A loop tryptophan, following a proline and close to a leucine, was the most distinctive residue of the site examined on cystatin-9-like from Lagomorpha. Neighbouring loops and strands supplied further hydrophobic side chains, along with threonines and lysines. The starting design was a helical minibinder of 77 residues.

Target sequence: MSWRPGSWALPWALLPLLSFQFLSIHTWCSEEEREILSIQSKYPLFSAAVGFALEVFNQQMQDEYAYGLERTLQFWKEEKIFPTVFSMELRLHRTLCKKTEKDIENCPFQESPELSRTFKCFFTVNTPPWSLEFQLEKKICEEEFL

Starting binder: LDIDDLSSEEVLLLLFYMKKRMPKEEFEELMSEIKAFYEQNDDDDDDEKLYKFIRYKVKKYFRKYRRIFKRFFLFLQ

Modelled complex:
């Protein structure tokens, strides 16, 4: 039995499969980006409201590590016109950066099962037009375990 | 360029935009006028009146601060 180095002569059938996997990865990332952009175009204050909720979570959480936004599960504006009220459901994940560090926005998540912590949180925040400051109305968080 | 076409969220966004670009004292006066209007109205459920008032007050700054408003409308596109 001879071993052929270069048995990388891929069967003709495998070339389309590799293309499919590559396209699927690109499409999947593109779909998440499109969803976020759709939310942002519908709600111009989306990023600011979510940023405030994250700031509140990190300020109140008794953990030395900062938490970041893993995913926006839901976001909507309530019917009240002013003060404007936003409700959101966010998945937050423990990051590798401490709260005291600068620029924690781009910090990677802790992936190790021993260190990883994830929360699903519901927030309601408002912003009065005479102050332009966000205020927390409601926060309900549950740790997620898998 | 029509302020009357802005949604309530876009009006808030415009106020944030003006806060960064107007003289601080003029902007704080605008904020206090909005607050005073809200406090003088006993009908807390009439959000539409406050919305119309804010658009009215913001329009008064349009002639003085045309560059700010032109940039804002370009930003919305």

Every structure and binding effect described here was computed, and none was measured. Each mutant was made from the running best, initially the starting design, and compared with it.

## K35->R

The binder's K35, in helix 2, lay against the target's W130. Placed in the running best, K35->R shifted predicted binding unfavorably. The mutant could not be positioned reliably, so contacts offered no explanation. Since the positive charge was conserved, the broader tip of arginine may have been responsible.

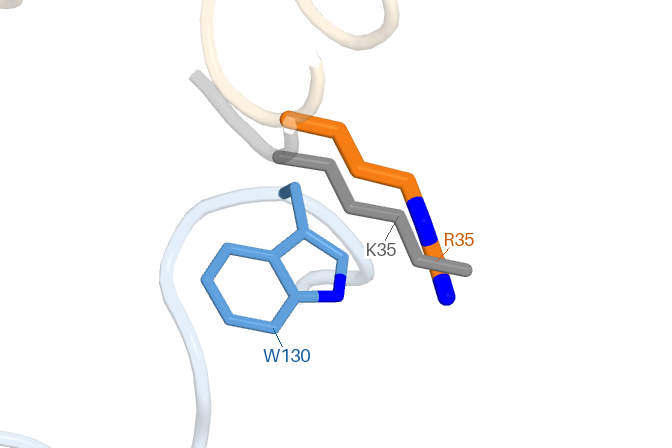
K35->R beside the target's W130, with the old side chain in gray, the new one in orange and target residues in blue. Throughout, dashed lines are the polar contacts of just the one model drawn; a bond that most other predictions lack is treated as absent in the text.

## Y38->M

The binder's Y38, a turn further along helix 2, also met the target's W130. Y38->M made predicted binding much weaker, and no dependable arrangement emerged. A flexible methionine may have been a poor replacement for a flat ring beside the tryptophan.

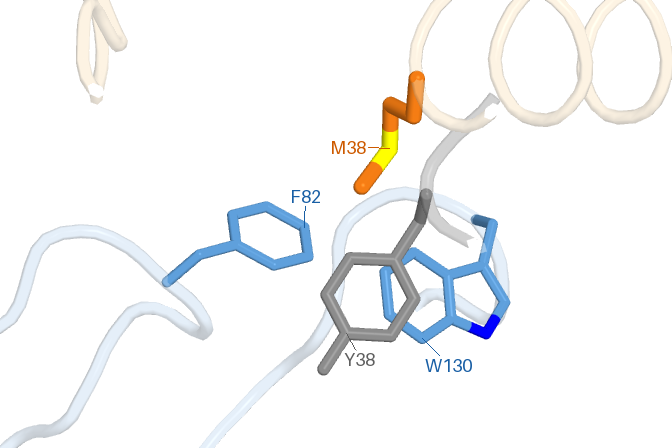
Y38->M with the target's F82 and W130.

## I34->L and E48->A

The binder's I34 contacted the target's P129 and W130, while E48, in helix 3, only grazed the target's I81. The double mutant showed a large loss of predicted affinity, and its placement was uncertain. The more closely engaged I34 was the likelier source, although this pair could not separate the two effects.

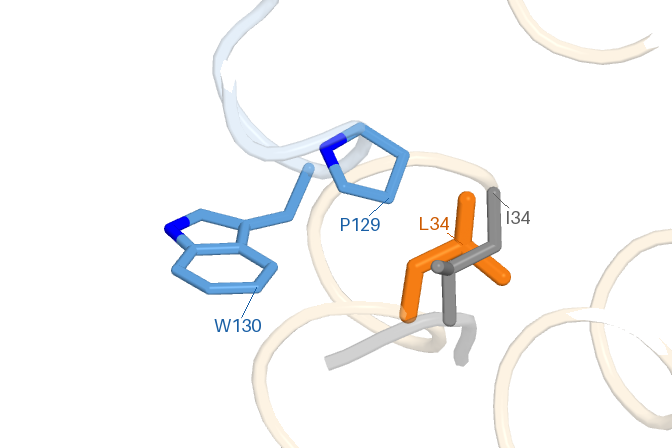
I34->L with the target's P129 and W130.

## L13->I

In helix 1, the binder's L13 rested on the target's P44. With L13->I included, the binder was expected to track the running best closely. Isoleucine reached the target's P44 and L45, and the binder's E9 picked up the target's F86. Either hydrophobic isomer seemed to suffice, and the substitution was not retained.

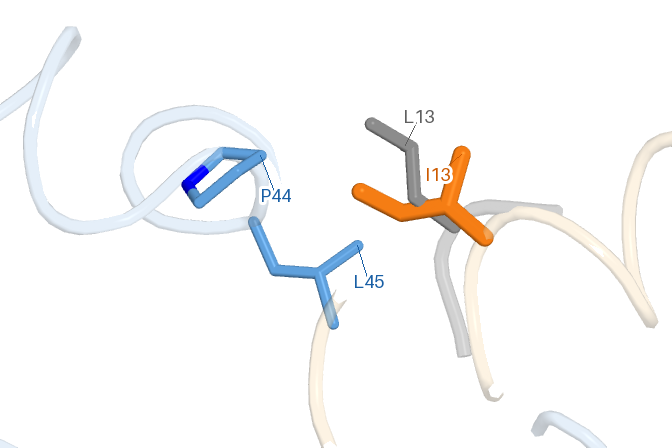
L13->I with the target's P44 and L45.

## L50->F

The binder's L50, in helix 3, touched the target's F82. Against the target, the L50->F form was predicted to perform worse than the running best. No trustworthy complex was obtained, but the larger, rigid ring may have crowded this part of the interface.

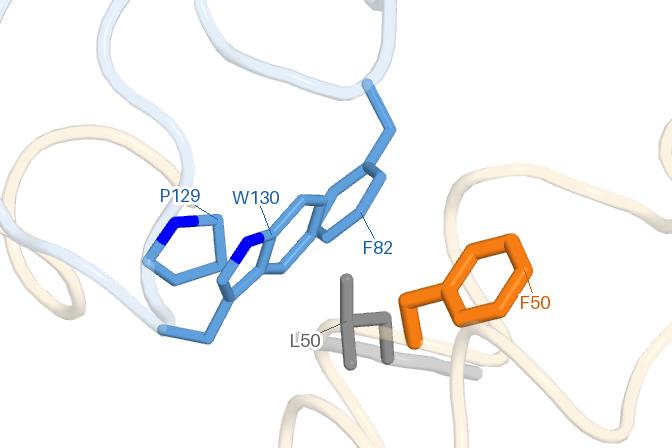
L50->F with the target's F82, P129 and W130.

## L50->M

The same binder leucine, next to the target's F82, was exchanged for methionine. In silico, L50->M lowered affinity, again leaving the binding geometry unresolved. Together with the phenylalanine result, this suggested that hydrophobicity was insufficient and that a compact, branched shape mattered.

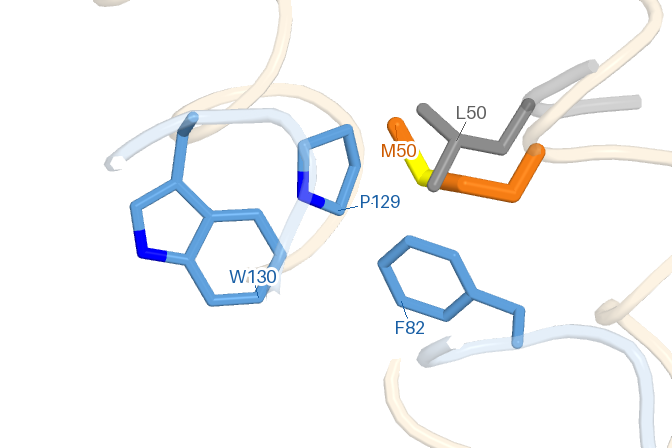
L50->M with the target's F82, P129 and W130.

## E9->A

The binder's E9, in helix 1, lay against the target's K77. E9->A shifted computed binding in a strongly unfavorable direction, and the mutant had no well-defined position. Alanine removed both charge and reach, either of which could have mattered beside a lysine.

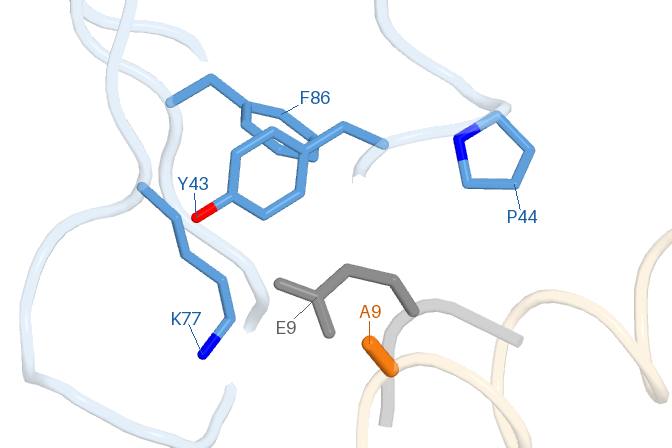
E9->A with the target's Y43, P44, K77 and F86.

## Y38->H

The binder's Y38, in contact with the target's W130, was replaced by histidine. Y38->H made predicted binding stronger and was carried forward. Histidine stayed against W130, which the binder's L50 now also reached. Meanwhile, the binder's D47 lost its hydrogen bond to the backbone of the target's I81, and the binder's Y51 lost contact with that residue. Given the methionine result, a flat ring appeared to suit W130, with the smaller one perhaps letting helix 3 approach it.

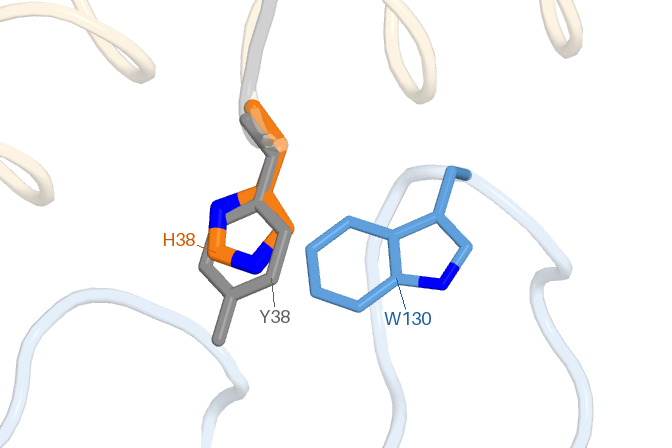
Y38->H with the target's W130.

## E9->W

In the new running best, the binder's E9 touched the target's F86. The E9->W mutant showed a gain in predicted affinity and became the running best. Tryptophan spread across the target's Y43, L45, K77, T84 and F86, although the binder's L12 no longer met L45. Its broad ring probably covered a largely nonpolar patch that alanine could not reach, implying that a negative charge was dispensable.

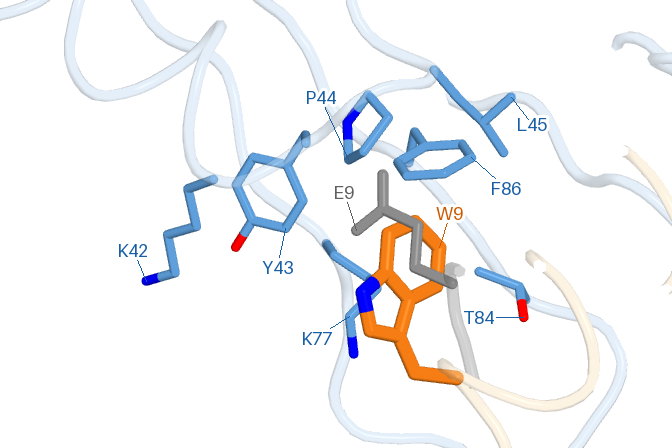
E9->W with the target's K42, Y43, P44, L45, K77, T84 and F86.

## L12->I and F75->M

The binder's L12 now contacted the target's T84 and T127, and F75, in helix 4, rested on the target's P44. With both L12->I and F75->M, the binder was expected to fall far short of the running best. I12 touched the target's P129 instead, M75 merely brushed the target's K42, and the binder's I54 lost the target's F82. Both positions had left their former partners, so neither could be singled out.

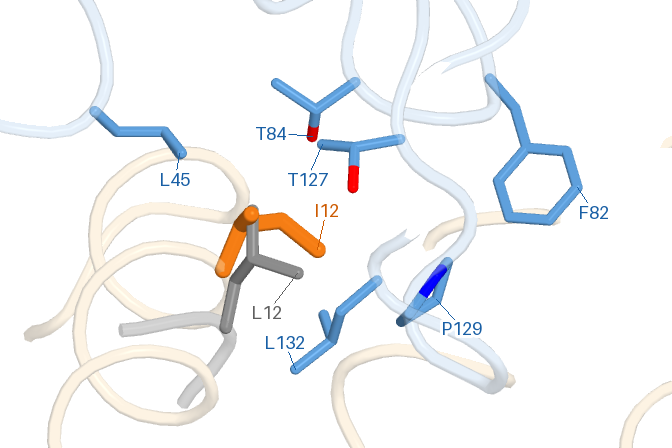
L12->I with the target's L45, F82, T84, T127, P129 and L132.

## I34->Q

The binder's I34 at this stage contacted the target's W130. The I34->Q form performed far worse than the running best in the prediction. Glutamine still met W130 and the binder's Y51 gained the target's P129, but the binder's L15 and I54 lost the target's P129 and F82, respectively. A flexible, polar side chain probably supported the surrounding hydrophobic packing poorly.

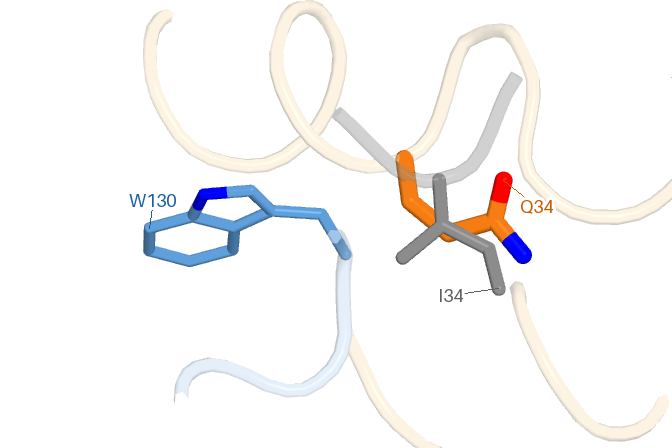
I34->Q with the target's W130, the old binder laid onto the new pose.

## I34->L

The binder's I34, against the target's W130, was next changed to leucine alone. In silico, I34->L lowered affinity sharply. Leucine kept the W130 contact, but the binder shifted on the target, and its Y51 regained the target's I81. Since leucine and glutamine both lack isoleucine's branch next to the backbone, that shape may have set the fit. This substitution could also have accounted for the earlier loss alongside E48->A.

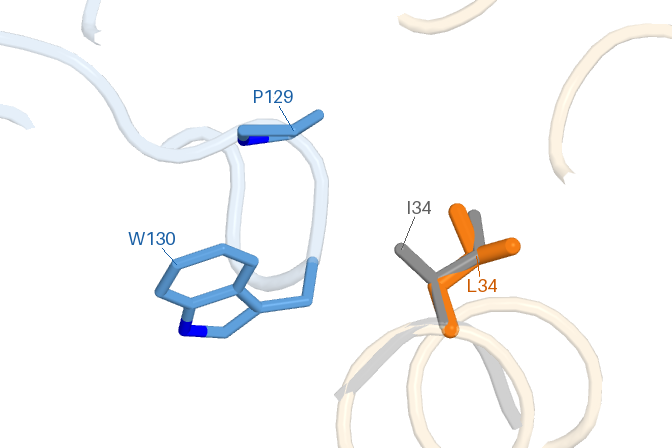
I34->L with the target's P129 and W130, the old binder laid onto the new pose.

## F75->V

The binder's F75 lay on the target's P44. In the running best, F75->V shifted modelled binding unfavorably. Valine held no consistent contact with the target, although the binder's L12 recovered the target's L45. Methionine had also missed P44, suggesting that an aromatic face was better suited to the proline ring.

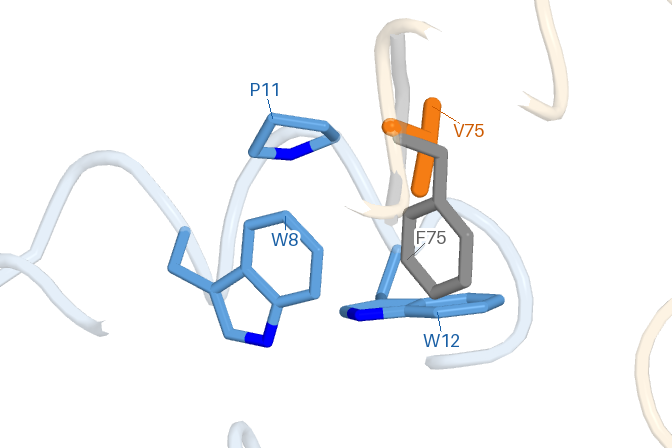
F75->V with the target's W8, P11 and W12, the old binder laid onto the new pose.

## L12->T and F16->Y

The binder's L12 touched the target's T84 and T127, and F16, a turn along helix 1, touched the target's L45 and L132. Together, L12->T and F16->Y made predicted binding much stronger, and both were carried forward. T12 formed a hydrogen bond to T84. Y16 kept the phenylalanine's contacts and added hydrogen bonds to T127 and the backbone of L132. Elsewhere, the binder's S8 bonded to the backbone of the target's I81, while the binder's K19 left L132. The new hydroxyls plausibly satisfied polar groups within a hydrophobic surface, though their separate shares were unresolved.

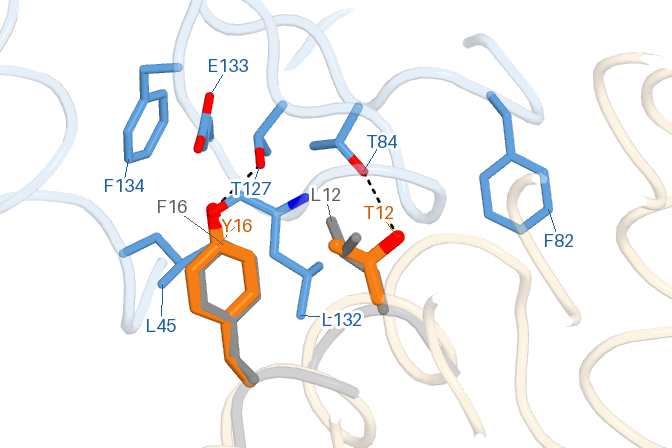
L12->T and F16->Y with the target's L45, F82, T84, T127, L132, E133 and F134.

## Y51->L

The binder's Y51, in helix 3, contacted the target's F82. The Y51->L mutant had about the same predicted affinity as the running best and was not adopted. Leucine maintained the contact, so nonpolar bulk seemed sufficient without a ring or hydroxyl.

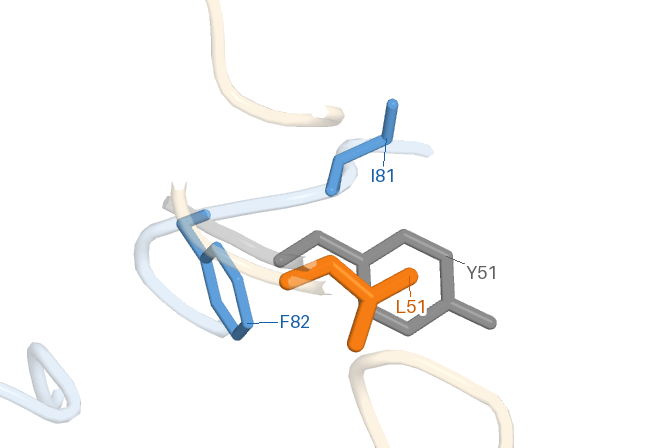
Y51->L with the target's I81 and F82.

## L15->Y and Y51->V

The binder's L15 sat against the target's P129 and L132, and Y51 against the target's F82. Carrying L15->Y and Y51->V, the binder was expected to underperform the running best by a wide margin. Its location on the target became uncertain. Tyrosine may have been too large at position 15, or valine too short at position 51, but neither was tested alone.

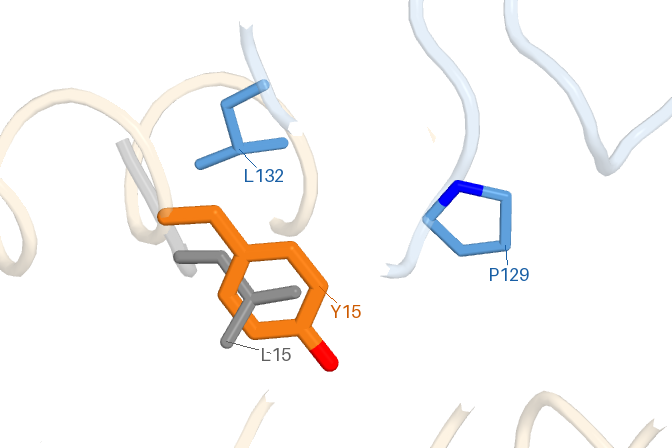
L15->Y with the target's P129 and L132.

## W9->Y and L50->I

The binder's W9 now covered the target's Y43, P44, L45, K77, T84 and F86, while L50 touched the target's F82 and W130. The form bearing W9->Y and L50->I was predicted to perform on a par with the running best, which stayed unchanged. Y9 kept the patch except for F86 and formed a hydrogen bond to the L45 backbone. I50 kept both partners, but the binder's T12 lost its bond to T84. Another large aromatic and another branched aliphatic thus seemed acceptable, although opposing effects could have cancelled.

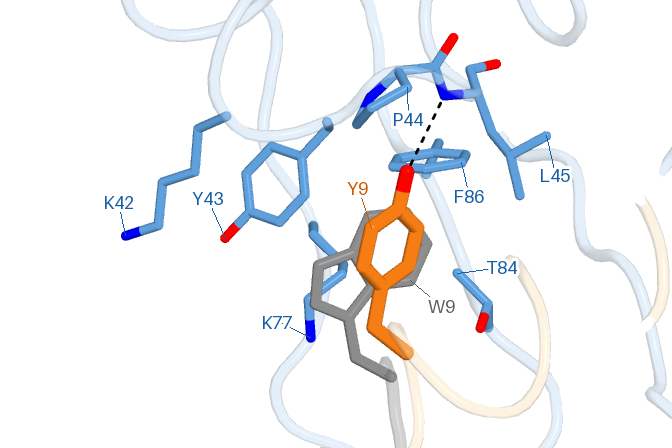
W9->Y with the target's K42, Y43, P44, L45, K77, T84 and F86.

## Y16->F

The binder's Y16 contacted the target's L45, T127 and L132, with hydrogen bonds to T127 and the L132 backbone. In silico, the reversion Y16->F lowered affinity. Phenylalanine retained those neighbours and added the target's F134, but the hydrogen bonds disappeared, and the binder's W9 and L13 lost the target's P44. Because only the hydroxyl had been removed, it probably contributed to the earlier paired gain and helped to seat helix 1.

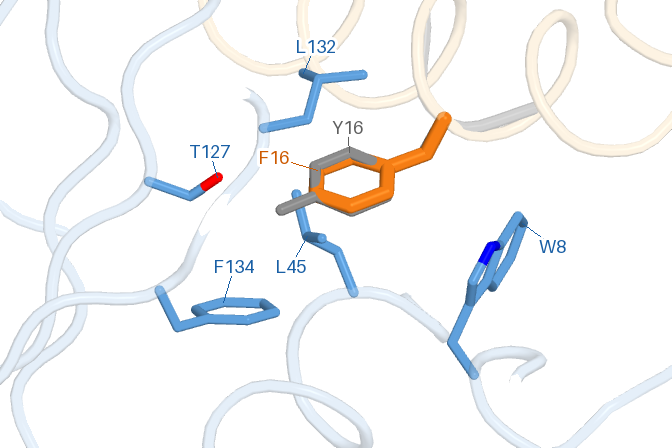
Y16->F with the target's W8, L45, T127, L132 and F134, the old binder laid onto the new pose.

## The design and its site

The best design overall combined Y38->H, E9->W, L12->T and F16->Y. It was predicted to bind far better than the starting design, with a confidently modelled interface.

Final binder: LDIDDLSSWEVTLLLYYMKKRMPKEEFEELMSEIKAFHEQNDDDDDDEKLYKFIRYKVKKYFRKYRRIFKRFFLFLQ

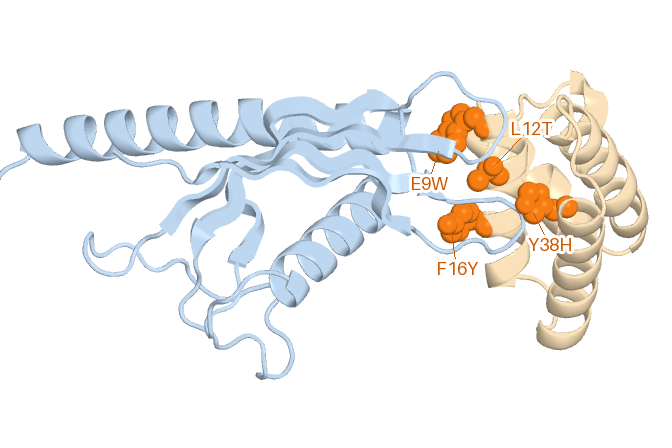
The whole final complex, with the target in pale blue, the binder in pale orange and side chains that differ from the start as orange spheres.

On binder helix 1, the predictions favored a large aromatic at position 9, covering the target's surface from Y43 and L45 to K77 and F86. They also favored tyrosine at position 16, with its ring against the target's L45 and L132 and its hydroxyl bonding to T127 and the L132 backbone. Threonine at position 12 supplied a partner for the target's T84, though its benefit was seen only together with that tyrosine.

Around the target's W130 and F82, the preferred binder residues were isoleucine at position 34, a small flat ring at 38 and a compact, branched aliphatic at 50. Phenylalanine at binder position 75 suited the target's P44. Positions 13 and 51 were more permissive, accepting isoleucine and leucine, respectively.

The predictions argued against shortening binder positions 9 or 75, removing the hydroxyl at 16, or introducing leucine or glutamine at 34, arginine at 35, methionine at 38, or phenylalanine or methionine at 50. Overall, they favored closely fitted hydrophobic side chains, with hydroxyls placed where the target offered a hydrogen-bonding partner.